User: The target is FMN reductase (NADH) RutF from Acidipropionibacterium.

Target sequence: MFRQYPAGAAVLTARGAAGPVGMTVSSLASVSVRPAMVSLSMGHGSITLAALEEGSRVVLHPLEAGQEQLGNEFAHHGISELRTRWMVSSEQVPCLDVPTARLHCEVVRMVDVGSATVVVLEVDRIEPGRRGHDALVWLGRRWRTIPR

Starting minibinder: MPPRYYVITVRSLKYLARQLRQVLRRARGRTIVDVVIEDEDVPPLEVLNIAMNVLEDMAEELKDADVIIFVVFDDDEEARRRRRERARRSR

Co-folded model of the target and the binder:
Amino acid sequence: MFRQYPAGAAVLTARGAAGPVGMTVSSLASVSVRPAMVSLSMGHGSITLAALEEGSRVVLHPLEAGQEQLGNEFAHHGISELRTRWMVSSEQVPCLDVPTARLHCEVVRMVDVGSATVVVLEVDRIEPGRRGHDALVWLGRRWRTIPR
Amino acid sequence: MPPRYYVITVRSLKYLARQLRQVLRRARGRTIVDVVIEDEDVPPLEVLNIAMNVLEDMAEELKDADVIIFVVFDDDEEARRRRRERARRSR
């Protein structure tokens, strides 16, 4: 049913106990502007979800047109080999050196809803991405672009 | 003022933590370290994990530095030359 509704897409990265984790999320939505809050859902069985709890620091990389391959590479739980350039700062939260915005977030709520968990994130720092690029959304089990 | 810039090349994980600590002991202000993977058998996520662990271990020592570590692949000779030149200029 909901495959006919566009969903915001991003790559989420975080630090797990056994090392960096990351996955593509295709359910990104704005929840609040002040404070800046977004939500997403993650399926059970995800190694990335297993690494998160309230208070966890994560980085979101909202996808833009031309980044379909990046989205596909992270679409499965459990990263093994990625040619994407990684970086980490003194905060020890891993993120991707890609031309998207980077939203630095803290997990404020996690709600188990059947076969998935809804994760609510507060955004406390934004590194801007490139201007003028169309957003990438997930619709009908494929990538689509929309003007921003 | 440009950040301090260092390059570490990695063919195996064996010495990476030591190499990182040696570089990071010198970190002052904005500091960028490119960790360049030369051997495709070196897993980039494990390189990143080692970097995160070193940053955590040195957190107090680095409290006044603004450090960013990149994990990059060895791509071509021009990129290697550019990194060497940048490292030289940052001194």

Advisor: All structures and outcomes here are computed predictions, plausible but unverified by measurement.

User: Binder strand residue V71 pairs backbones with target W86, and V72 rests against target R85. Say whether V71->W with V72->E hurts or helps binding.

Advisor: It is predicted to hurt, so the starting design remains the incumbent. E72 forms a salt bridge with target R85, but W71 only grazes the target and loses the backbone hydrogen bond. Disturbed strand pairing may outweigh the new attraction.

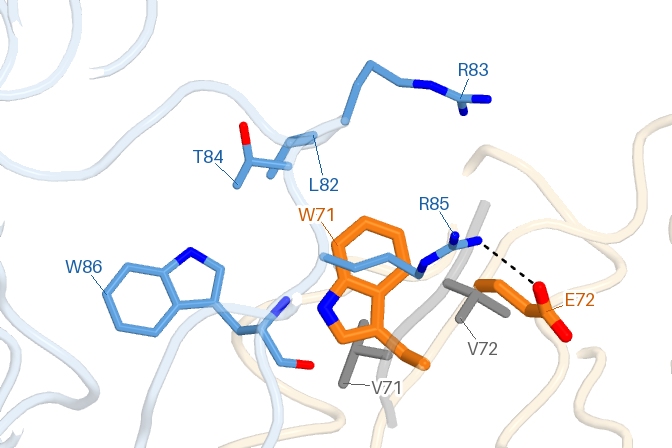
V71->W and V72->E beside target L82 through W86, with old side chains gray, new ones orange and target residues blue. Only one of the repeated predictions is pictured each time, with dashes for its possible hydrogen bonds; the text counts only contacts that most of the models share.

User: Binder loop residue E40 has no stable contact, and helix residue N49 grazes target A18, G19 and P20. Is the binder improved by E40->Q with N49->Q?

Advisor: It appears not; predicted binding worsens. Q49 hydrogen-bonds to the backbone of target G19, but binder L45 and L48 lose some hydrophobic contacts, possibly the greater cost.

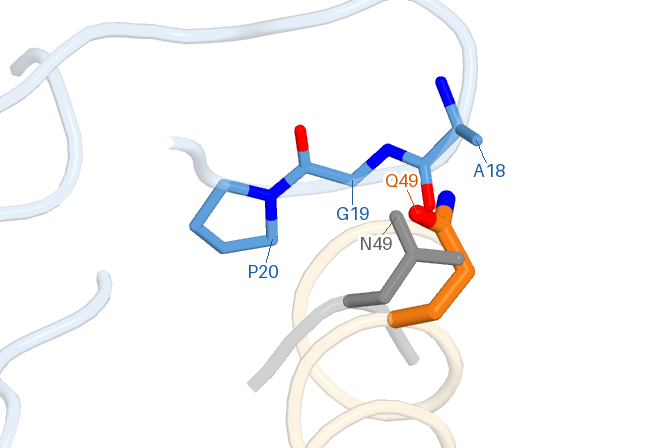
N49->Q near target A18, G19 and P20.

User: R81, in the binder's third helix, makes no lasting target contact. How would a mutant carrying R81->E fare?

Advisor: Likely on par with the incumbent, which stays. E81 also lies outside the interface, which probably makes the charge reversal harmless.

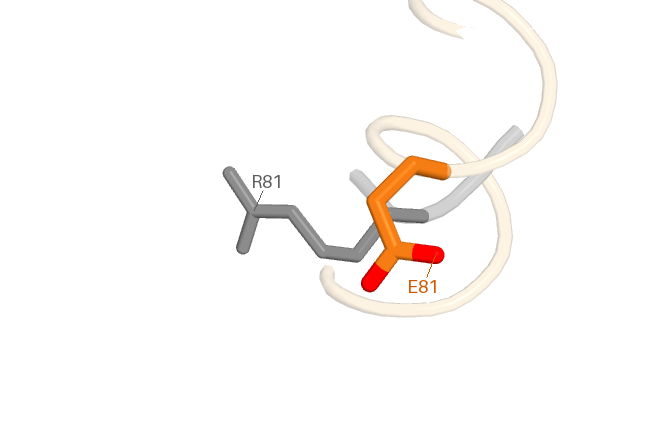
R81->E, with no target residue close enough to draw.

User: In the binder's second helix, L45 nestles against target P20, I79 and W86, and N53 hydrogen-bonds to target R15. What consequence do L45->F and N53->Y have?

Advisor: Predicted binding becomes far weaker, and the mutant cannot be placed reliably. The larger rings may crowd the interface, though neither can be blamed alone.

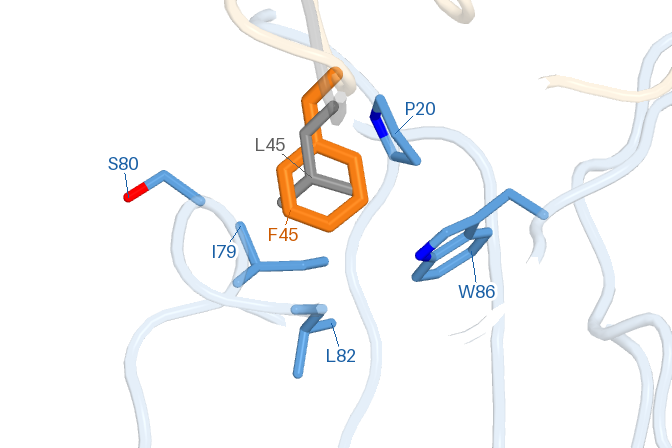
L45->F with target P20, I79, S80, L82 and W86.

User: Binder strand residue V67 pairs backbones with target S90, and F73 lies against target R83. Say whether V67->I with F73->Y hurts or helps.

Advisor: It helps in the prediction, making this mutant the incumbent. I67 keeps the pairing and adds a hydrogen bond from its backbone to target S90, while Y73 still meets target R83. The strand may sit better, but either substitution could be responsible.

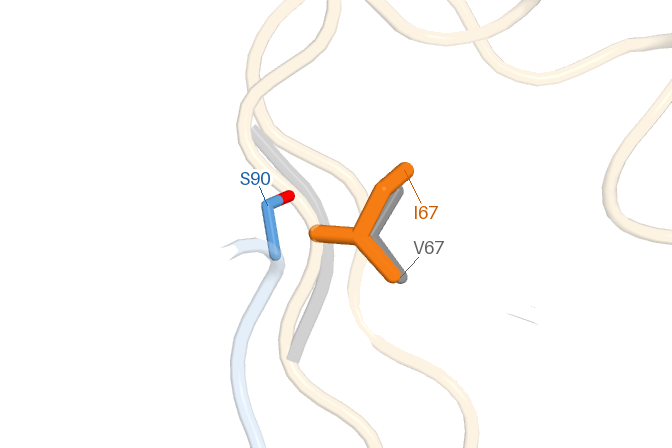
V67->I beside target S90.

User: Binder helix residue M52 contacts target R15, G19, P20, V88 and P94, while strand residue F70 meets target M87 and D97. Do M52->W and F70->R improve the binder?

Advisor: It appears not; predicted binding worsens greatly, and no dependable arrangement emerges. Rigid tryptophan may not fit where flexible methionine does, and arginine may sacrifice useful aromatic packing.

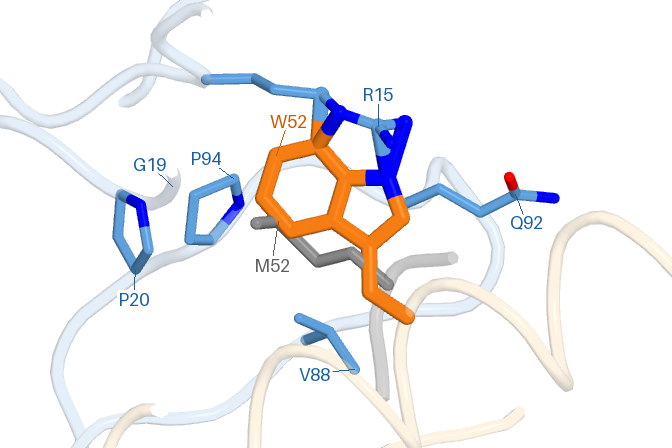
M52->W among target R15, G19, P20, V88, Q92 and P94.

User: How would the binder fare with that same M52->W plus I67->H, at the position paired with target S90?

Advisor: Likely far worse than the incumbent, again without a trustworthy placement. Suspicion falls on the bulky tryptophan common to both mutants, although it is never tested alone.

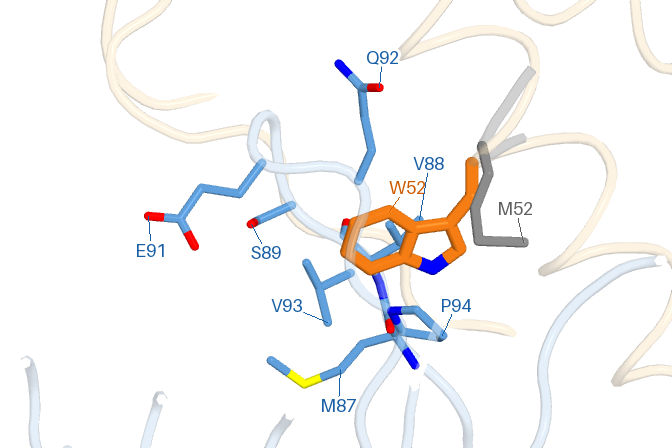
M52->W, laid onto the earlier design's pose, near target M87, V88, Q92 and P94.

User: Binder strand residue I68 brushes target M87, V88 and S89, while E78 in the third helix has no steady partner. What do I68->T and E78->D do to binding?

Advisor: Predicted binding becomes stronger, and both are carried forward. T68 remains a light contact. Binder D78 and D76 now form salt bridges with target R85, and binder R82 bridges to target D97, despite nearing the positive R85. This charge network plausibly explains the gain, though the substitutions are not separated.

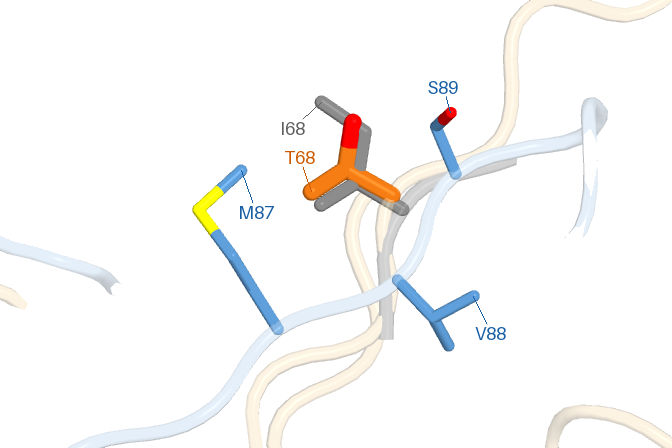
I68->T beside target M87, V88 and S89.

User: Binder helix residue E60 has no regular target contact, whereas R82 has that bridge to target D97. Say whether E60->P with R82->H hurts or helps.

Advisor: Neither, by prediction, so the incumbent stays. The new residues do not engage the target. Losing attraction to target D97 may be offset by less repulsion from target R85.

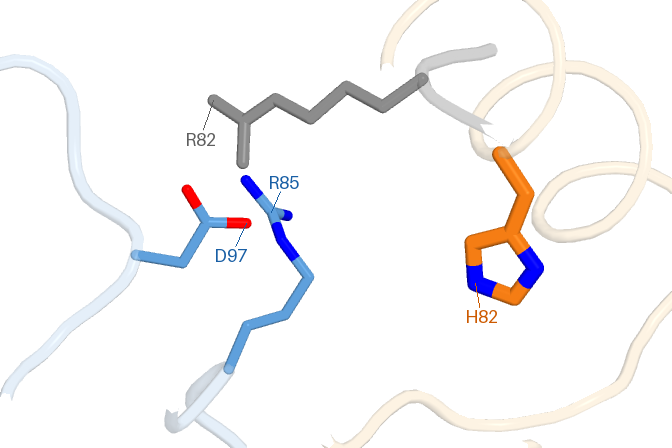
R82->H with target R85 and D97.

User: Binder loop residue P43 makes no persistent target contact. Is the binder improved by P43->F?

Advisor: It appears not; modelled binding worsens. F43 only skims target S80, although binder V72 gains contact with target R85. Perhaps the loop loses proline's rigidity for too little return.

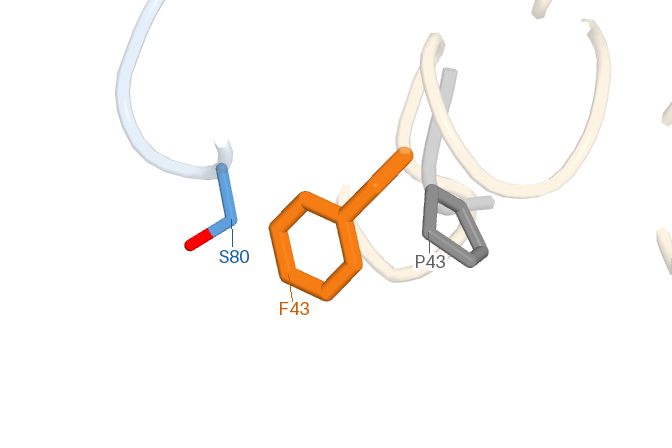
P43->F near target S80.

User: How would P43->F fare alongside R82->H, replacing the free proline and the arginine bridging to target D97?

Advisor: Likely worse than the incumbent. F43 grazes target S80, and H82 only brushes target R85 and D97. The histidine apparently does not rescue the loop substitution.

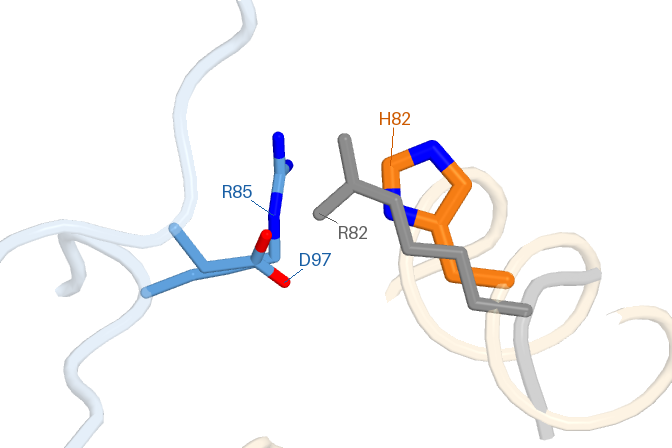
R82->H near target R85 and D97.

User: Binder N49 lightly touches target G19 and P20. What consequence does N49->D have?

Advisor: Computed binding becomes weaker. D49 makes the same faint contacts, so these do not explain the loss.

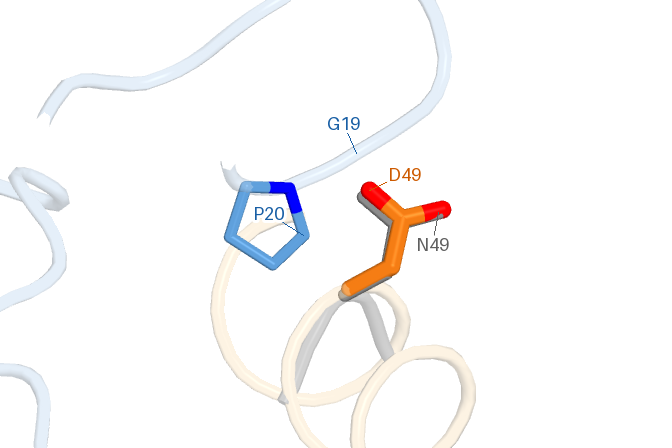
N49->D beside target G19 and P20.

User: In the incumbent, strand residue V72 has no stable target contact. Say whether V72->A hurts or helps.

Advisor: It is predicted to help, and is kept. A72 settles against target R85, as do binder D78 and A79, while binder N49 gains packing with target P20. The smaller side chain probably lets the strand and third helix close around the arginine.

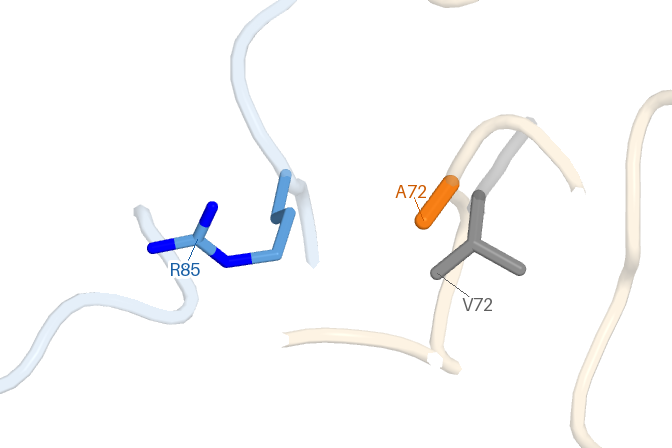
V72->A beside target R85.

User: Binder P43 still lacks a partner, and N49 now rests on target P20. Is this incumbent improved by P43->F with N49->D?

Advisor: It appears so in the prediction, and both are kept. F43 lies against target E81, D49 retains target P20, and binder P44 reaches target R83. Each substitution hurt alone earlier, so the gain may depend on their combination, on A72, or on both.

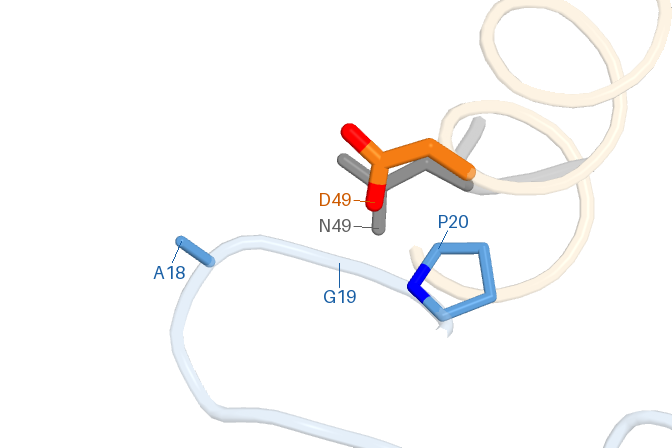
N49->D with target A18, G19 and P20.

User: Binder loop residue A65 skims target S90. How would a mutant with A65->S fare?

Advisor: Likely on par with the incumbent, which stays. S65 is just as peripheral, and its hydroxyl seems to find no partner on the target.

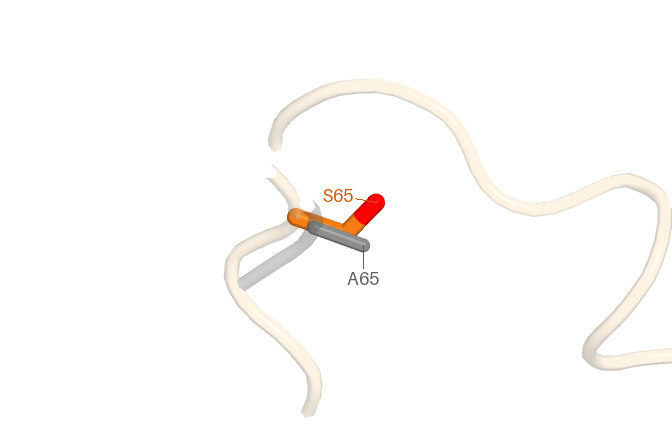
A65->S, with no target residue near enough to draw.

User: Binder F43 contacts target E81, and I67 hydrogen-bonds to target S90. What consequence do F43->D and I67->V have?

Advisor: Predicted binding becomes far weaker. V67 keeps the hydrogen bonds, but D43 only grazes target S80. Binder P44 loses target R83, and binder D78 loses its bridge to target R85. Replacing a ring with a negative charge near target E81 is a plausible cause, though not isolated.

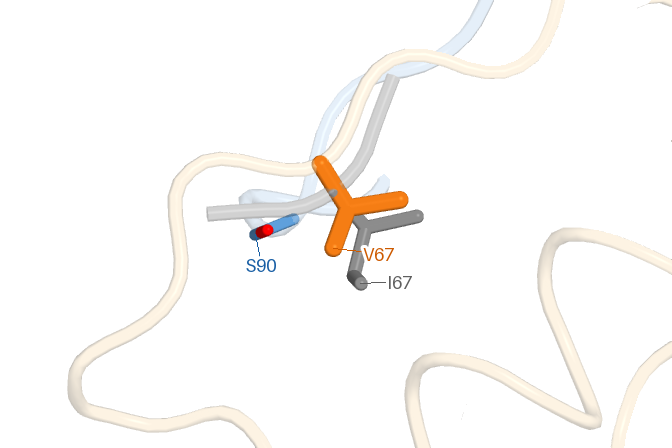
I67->V beside target S90.

User: Binder L45 touches target P20, I79, S80 and W86, and binder F70 touches target M87 and D97. Say whether L45->Y with F70->Y hurts or helps.

Advisor: Neither, as modelled, so the incumbent stays. Y70 preserves its contacts, while Y45 keeps only target P20 and S80. New contacts from binder D49 and M52 to target G19 may compensate.

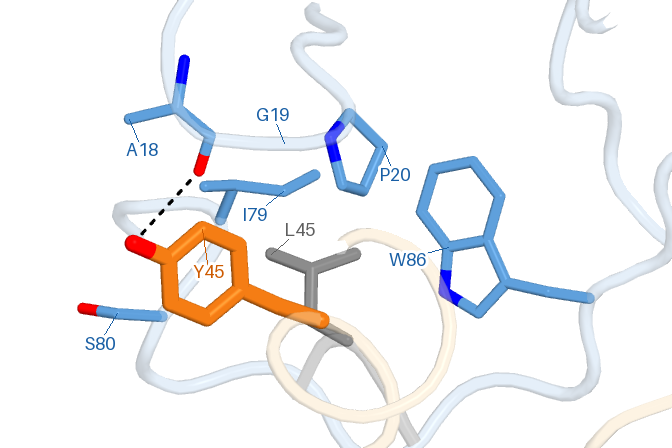
L45->Y among target G19, P20, I79, S80 and W86.

User: Which design is best overall, and what does this target want from a binder?

Advisor: The best carries P43->F, N49->D, V67->I, I68->T, V72->A, F73->Y and E78->D, and is predicted to bind far better than the start.

Final sequence: MPPRYYVITVRSLKYLARQLRQVLRRARGRTIVDVVIEDEDVFPLEVLDIAMNVLEDMAEELKDADITIFVAYDDDEDARRRRRERARRSR

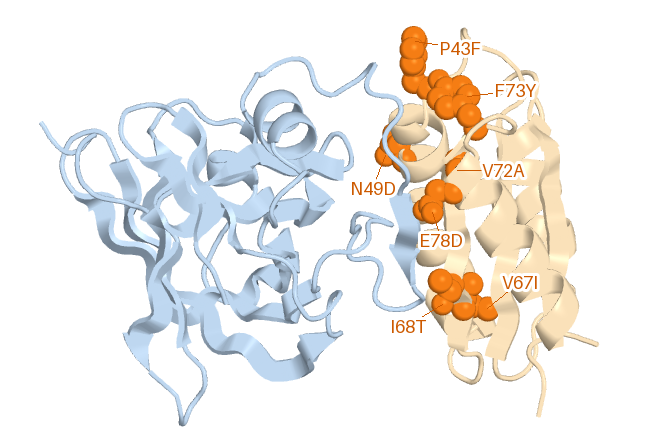
The final complex, with the target pale blue, the binder pale orange and substituted side chains as orange spheres.

The predictions favor a binder strand whose I67, I69 and V71 pair backbones with target S90, V88 and W86, with aromatic residues at 70 and 73 against target M87 and R83. Beside it, hydrophobic helix residues L45, L48, M52 and L55 cover the patch around target P20, W86, V88 and P94, while binder E56 bridges to target R15.

Around target R85, they favor a small residue at binder position 72 and aspartates at 76 and 78, with binder D75 bridging to target R83. Binder F43 and D49 are favored only as a pair, in a design already carrying A72.

They disfavor mutants with tryptophan at binder position 52 or 71, aspartate at 43, or F45 together with Y53, although each warning rests on paired substitutions. A new salt bridge or hydrogen bond seems a poor trade when strand pairing or hydrophobic packing is lost.